Side-chain replacements in a minibinder against a Leptolyngbyaceae AIG2-like protein

The starting design is a 63-residue helical minibinder against a gamma-glutamylcyclotransferase AIG2-like domain-containing protein from Leptolyngbyaceae. All structures and outcomes come from computational prediction, and real binding may differ.

Target sequence: MNPFDINIFVYGTLKPGYAAYDRLCAGQTIAEIPAIMPGYLYHLPLGYPAIALEACLETQLDRSPLNQSQPKTTVPKSCVQGYCLTFRDPRILDKLDEYEKHDWEDLLQVCPDHPQGNDYSRVQEKIYTPSGQLFGPAWVYAMTLEQIDRLQGRLIHSGTW

Starting binder sequence: SFEEEVLEEMERLYEENRELFERVENEEDILELQEALAEYLKKDKQVLRMFRKFVRELRKERQ

The binder's helix 1 reaches target Arg23, and helix 2 lies against target Leu46 and Gln109. The following loop meets the target around Tyr18, Ala19, Ala20, Arg23 and Trp161. Helix 3 runs past target Gly47 and Tyr48 and presents basic side chains to Glu100, Asp103 and Asp106. Each trial makes one replacement in the baseline, the best design up to that point.

Trial 1. I30S replaces a helix 2 isoleucine that only grazes target Gln109. It likely makes the binder much looser than the baseline. Ser30 has no lasting target contact, and binder Gln34 loses its hydrogen bond to the target's Leu46 backbone as other contacts rearrange. The isoleucine may support the binder's own helical packing.

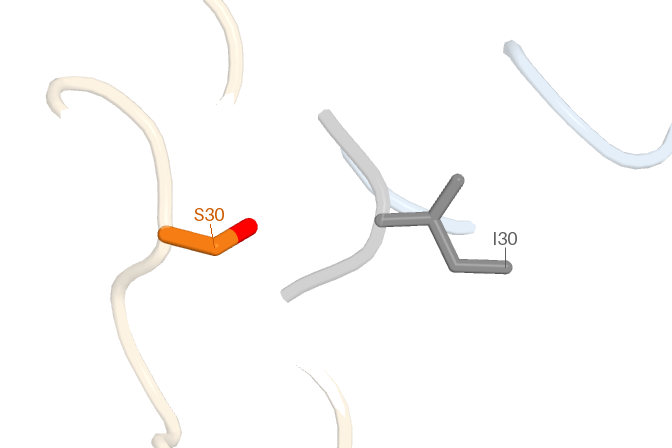
I30S, with the old binder laid onto the new pose, the old side chain gray and the new one orange; target residues, blue elsewhere, are too distant to be drawn. Throughout, dashed lines are the polar contacts of just the one model drawn; the discussion ignores those that don't recur across predictions.

Trial 2. D44N alters the loop aspartate that rests on target Ala20 and forms a salt bridge with Arg23. Predicted affinity turns out far lower. The variant cannot be placed reliably on the target. Asparagine is similar in size but neutral, which suggests that the charge matters.

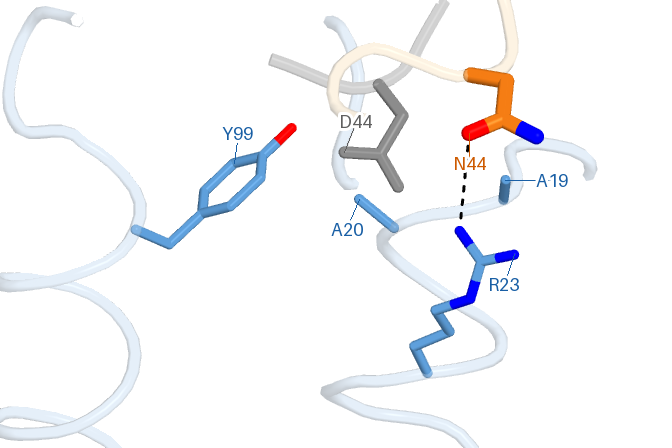
D44N near target Ala19, Ala20, Arg23 and Tyr99.

Trial 3. K45Y changes a helix 3 lysine that lies against target Tyr48, Tyr99 and Glu100, with hydrogen bonds to the latter pair and a salt bridge to Glu100. The variant is predicted to bind much less strongly than the baseline. Tyr45 touches the same residues plus Thr13 and hydrogen-bonds to Glu100, but this apparently cannot make up for the salt bridge and backbone bonds.

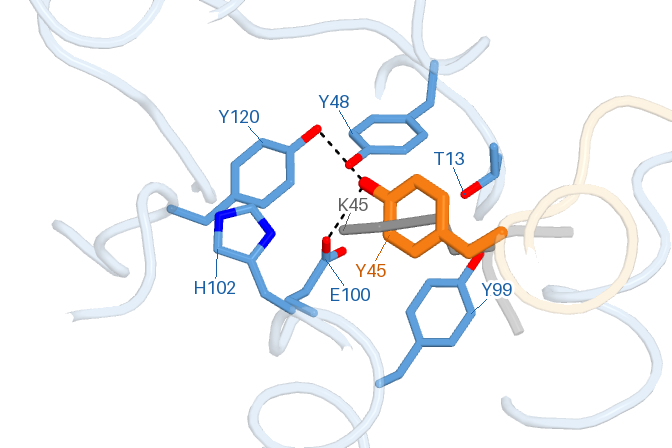
K45Y among target Thr13, Tyr48, Tyr99 and Glu100.

Trial 4. The binder is changed by Q46L, at a helix 3 glutamine hydrogen-bonded to target Arg23. No net effect on binding is expected. Leu46 merely brushes target Arg23 and Tyr99, so the hydrogen bond seems dispensable.

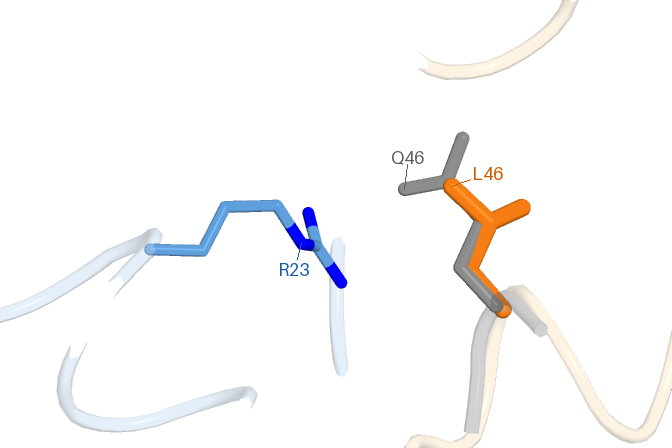
Q46L beside target Arg23.

Trial 5. R49T shortens a helix 3 arginine that leans on target Asp103. It is a predicted gain for binding and enters the baseline. Thr49 contacts both Asp103 and Asp106, and binder Gln34 adds a hydrogen bond to the target's Pro45 backbone, although binder Arg52 loses some packing. The arginine formed no salt bridge, and a compact side chain may fit better here.

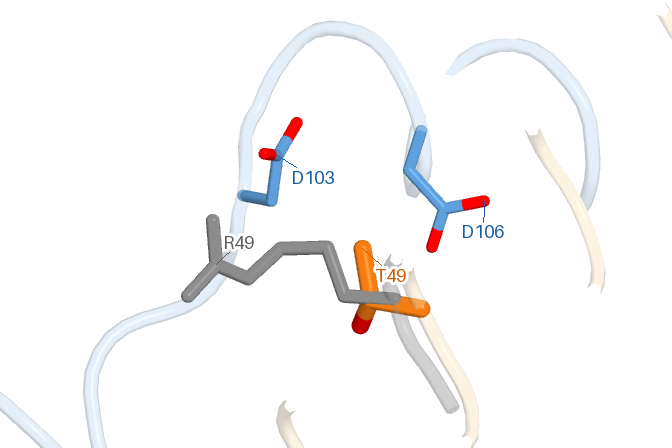
R49T beside target Asp103 and Asp106.

Trial 6. K43R replaces the loop lysine lying against target Tyr18 and Trp161. It likely leaves the binder neither tighter nor looser, and is not kept. Arg43 retains Trp161 but not Tyr18, while gains and losses elsewhere may cancel.

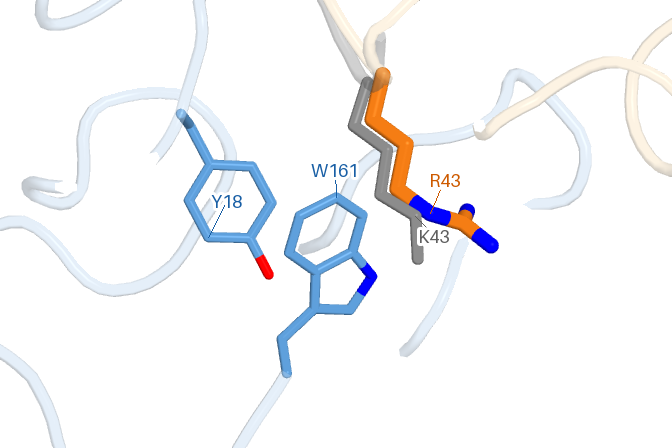
K43R beside target Tyr18 and Trp161.

Trial 7. L48F changes a helix 3 leucine that sits on target Gly47. Modelled affinity turns out higher, and Phe48 joins Thr49 in the baseline. The ring covers Gly47 and reaches target Tyr48, plausibly filling the space that glycine leaves open. Binder Leu31 now meets target Val110, Glu35 hydrogen-bonds to target His43, and the Lys43 backbone bonds to that of target Ala19.

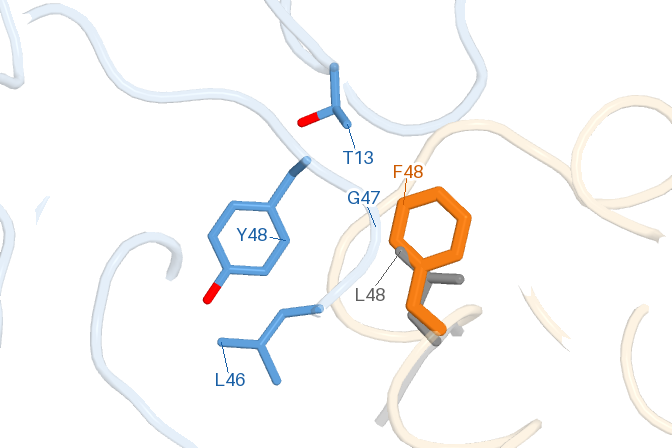
L48F near target Thr13, Leu46, Gly47 and Tyr48.

Trial 8. R52E reverses the charge of a helix 3 arginine that hydrogen-bonds to the target's Leu46 backbone and pairs with Asp106. The variant is computed to bind far less strongly than the baseline. No dependable binding arrangement emerges, probably because glutamate repels Asp106 and cannot donate the hydrogen bond.

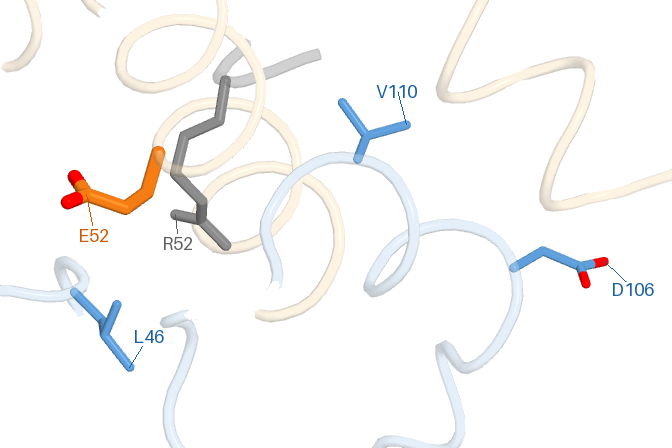
R52E near target Leu46, Asp106 and Val110.

Trial 9. E35T replaces the helix 2 glutamate hydrogen-bonded to target His43. What follows in the prediction is severe impairment of binding. Thr35 makes no persistent target contact, and binder Leu31 and Gln34 lose their links to target Val110 and Pro45. Threonine is probably too short to reach the histidine, and it also suits helices less well.

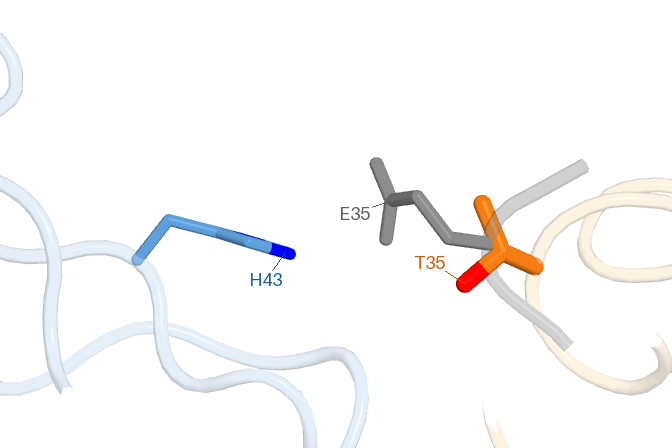
E35T beside target His43.

Trial 10. F48M exchanges the binder's ring on target Gly47 and Tyr48 for a flexible chain. It is a large predicted loss for binding. Met48 only skims target Leu46 and Gly47, and the contacts that arrived with phenylalanine disappear. The ring appears to help seat the wider interface.

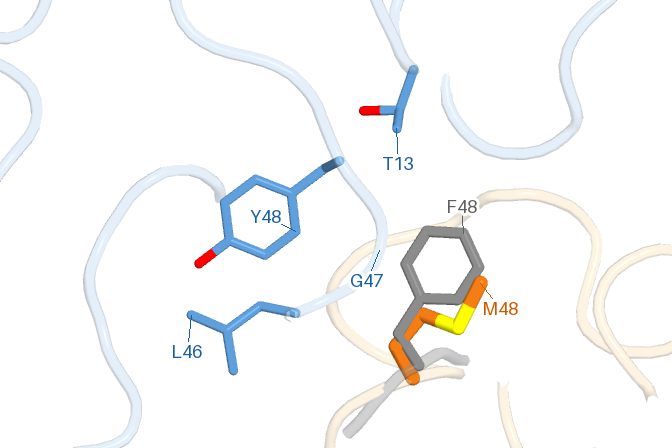
F48M near target Thr13, Leu46, Gly47 and Tyr48.

Trial 11. F2Q replaces the helix 1 phenylalanine resting against target Arg23. It likely makes the binder far looser than the baseline. Gln2 hardly reaches Arg23, and binder Lys43 loses its backbone bonds to target Ala19 and Ala20. An aromatic face can pair favorably with arginine and may steady this end of the interface.

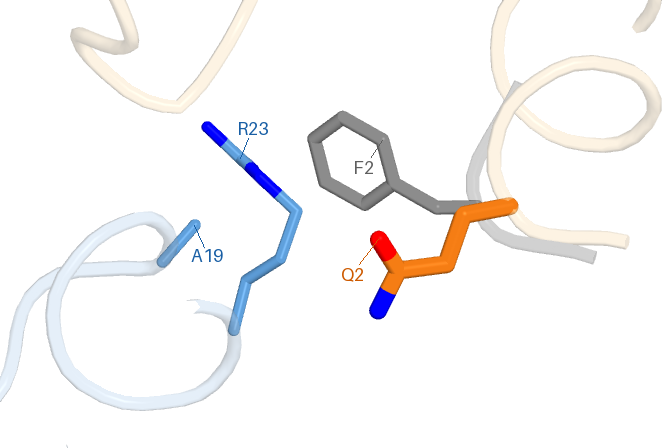
F2Q near target Ala19 and Arg23.

Trial 12. D44V puts valine in place of the loop aspartate that contacts target Ala20 and Arg23. Computed affinity turns out much lower. The variant's placement is uncertain, consistent with a branched, nonpolar side chain offering Arg23 no charged partner.

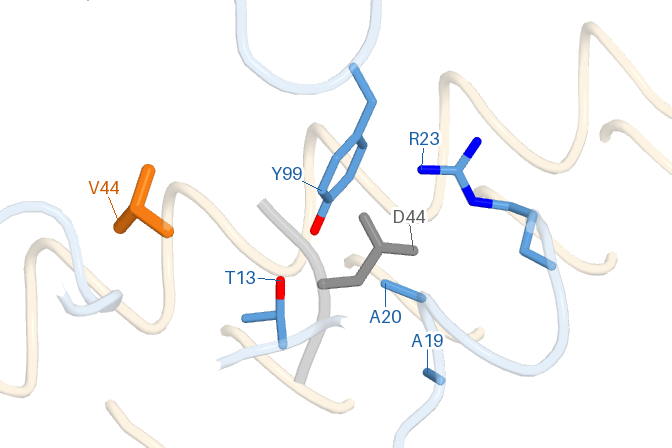
D44V, with the variant laid onto the earlier design's pose, near target Ala19, Ala20 and Arg23.

Trial 13. K43I changes the loop lysine, which now touches target Tyr18 and Trp161 and bonds through its backbone to Ala19 and Ala20. The variant is expected to bind less strongly than the baseline. Ile43 keeps the aromatic contacts but loses those backbone bonds, so packing alone seems insufficient.

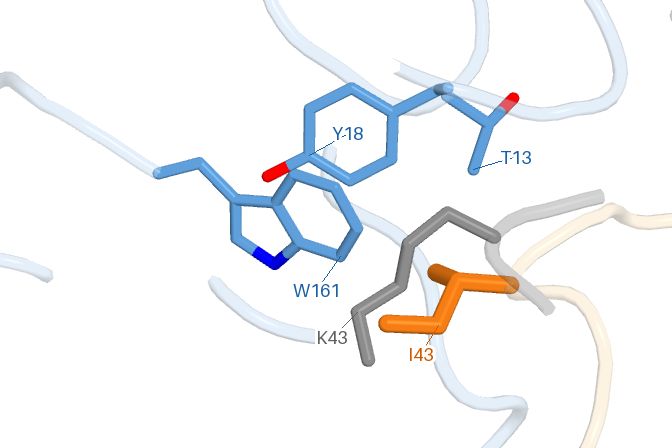
K43I near target Thr13, Tyr18 and Trp161.

Trial 14. K43G removes the same lysine's side chain from target Tyr18 and Trp161. The modelled result is impaired binding. Gly43 retains only the backbone bond to target Ala20, and binder Lys42 leaves Ala19. Lost packing and a more flexible loop may both contribute.

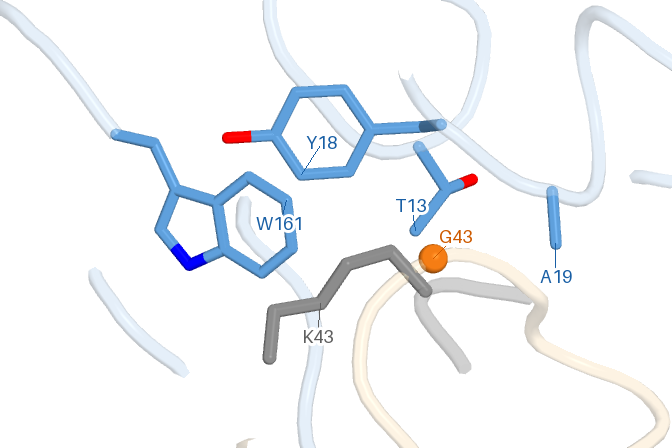
K43G near target Thr13, Tyr18, Ala19 and Trp161.

Trial 15. K43R is tried again at the lysine facing target Tyr18 and Trp161, now with Phe48 in the binder. It is a predicted loss for binding. Arg43 touches both aromatic residues but lacks the backbone bonds to Ala19 and Ala20, and Phe48 leaves target Tyr48. The replacement may have been neutral earlier because that baseline had less to lose here.

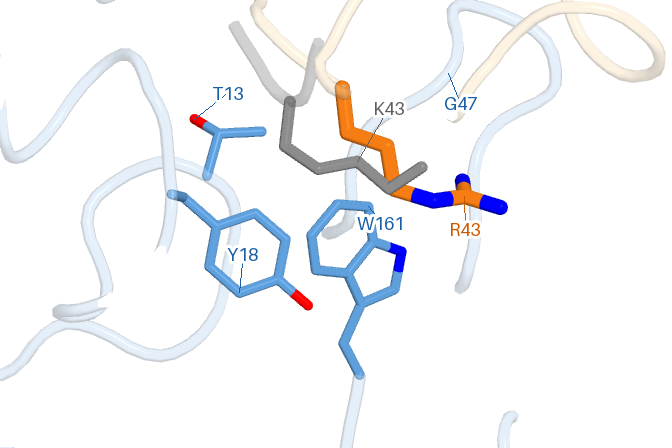
K43R near target Thr13, Tyr18, Gly47 and Trp161.

Trial 16. F48A reduces the binder's ring on target Gly47 and Tyr48 to a methyl group. It likely makes the binder much looser. Ala48 just grazes target Leu46. Together with leucine and methionine, this points to a site that prefers a broad aromatic side chain.

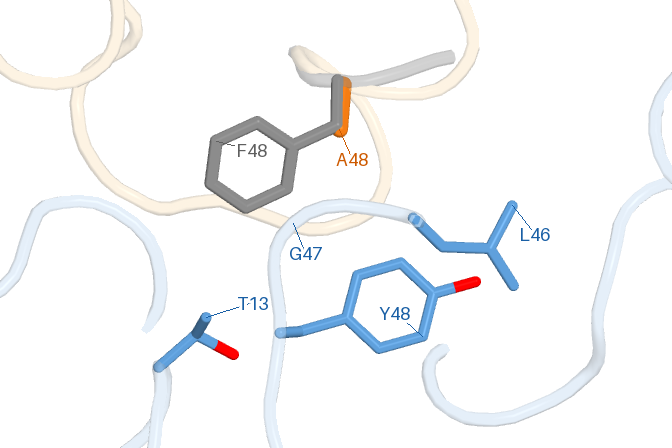
F48A near target Thr13, Leu46, Gly47 and Tyr48.

Trial 17. R56Q replaces a helix 3 arginine that forms a salt bridge with target Asp106 and lies against Gln109. Predicted affinity turns out far lower. Gln56 makes only glancing contact with Gln109, and hydrogen bonds to target His43, Ala19 and Ala20 vanish elsewhere. The charge pair probably anchors this end of the helix.

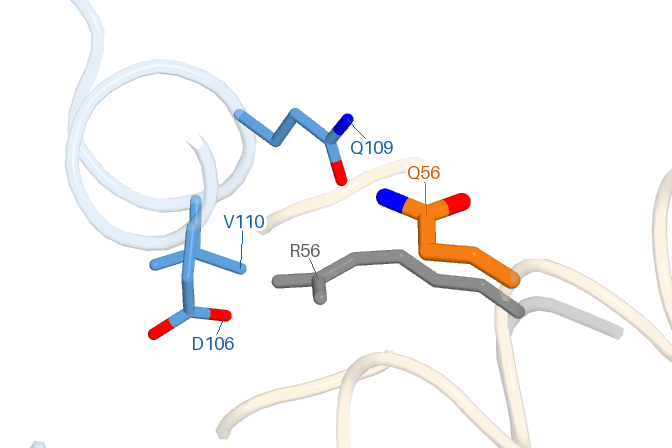
R56Q near target Asp106, Gln109 and Val110.

Trial 18. D44E lengthens the binder's acidic side chain at target Ala20 and Arg23. The variant is predicted to bind much less strongly than the baseline. As with asparagine and valine, no trustworthy placement results. Charge alone is apparently not enough, and aspartate's shorter reach may also be required.

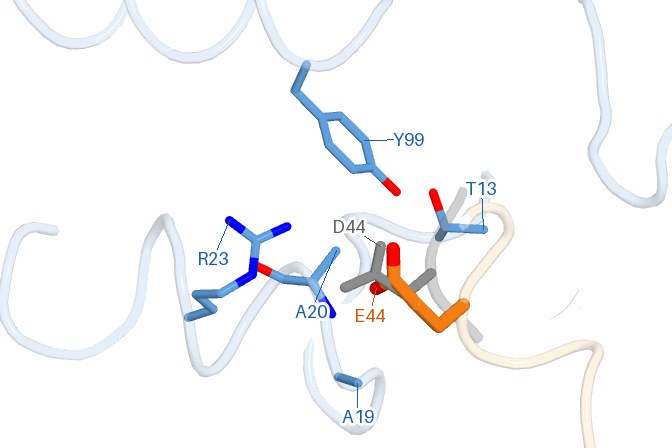
D44E near target Ala19, Ala20, Arg23 and Tyr99.

Trial 19. Q46K introduces a positive charge at the helix 3 glutamine hydrogen-bonded to target Arg23. No net effect on binding is predicted, and the baseline stands. Lys46 lies against Arg23 despite their like charges. As leucine is also tolerated, this position seems to contribute little.

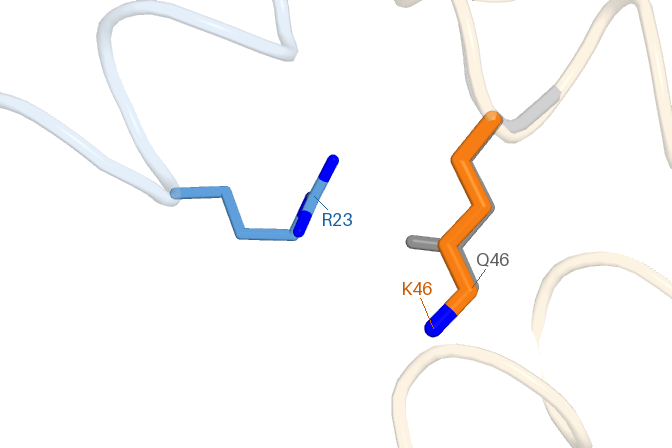
Q46K beside target Arg23.

The best design carries L48F/R49T. It has a confidently modelled interface and is predicted to bind far better than the start.

Final binder sequence: SFEEEVLEEMERLYEENRELFERVENEEDILELQEALAEYLKKDKQVFTMFRKFVRELRKERQ

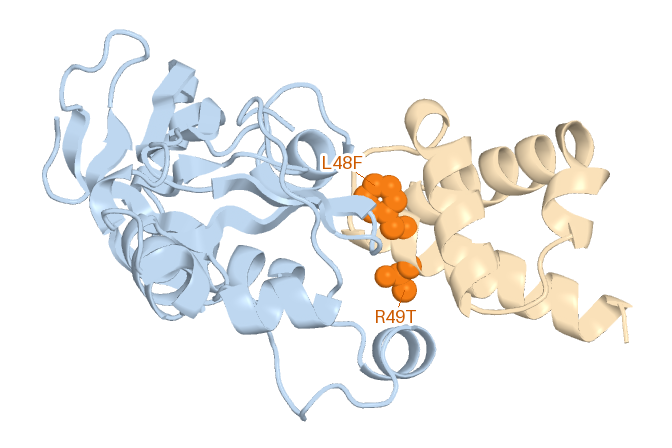
The final complex, with the target pale blue, the binder pale orange and the side chains changed by L48F/R49T as orange spheres.

For this target, the predictions favor a binder with Asp44 and an aromatic Phe2 at target Arg23, and basic side chains facing the acidic patch: Lys45 at Glu100, and Arg52 and Arg56 at Asp106. They favor Phe48 over target Gly47 and Tyr48, and compact Thr49 beside Asp103 and Asp106. Binder Lys43 suits target Tyr18 and Trp161 while preserving the loop's backbone bonds, and Glu35 reaches target His43. Ile30 is worth keeping despite its scant contact, whereas binder position 46 accepts varied chemistry. The predictions argue against removing or reversing the charges at binder positions 45, 52 and 56, lengthening or neutralizing Asp44, and giving up the ring at position 2 or 48.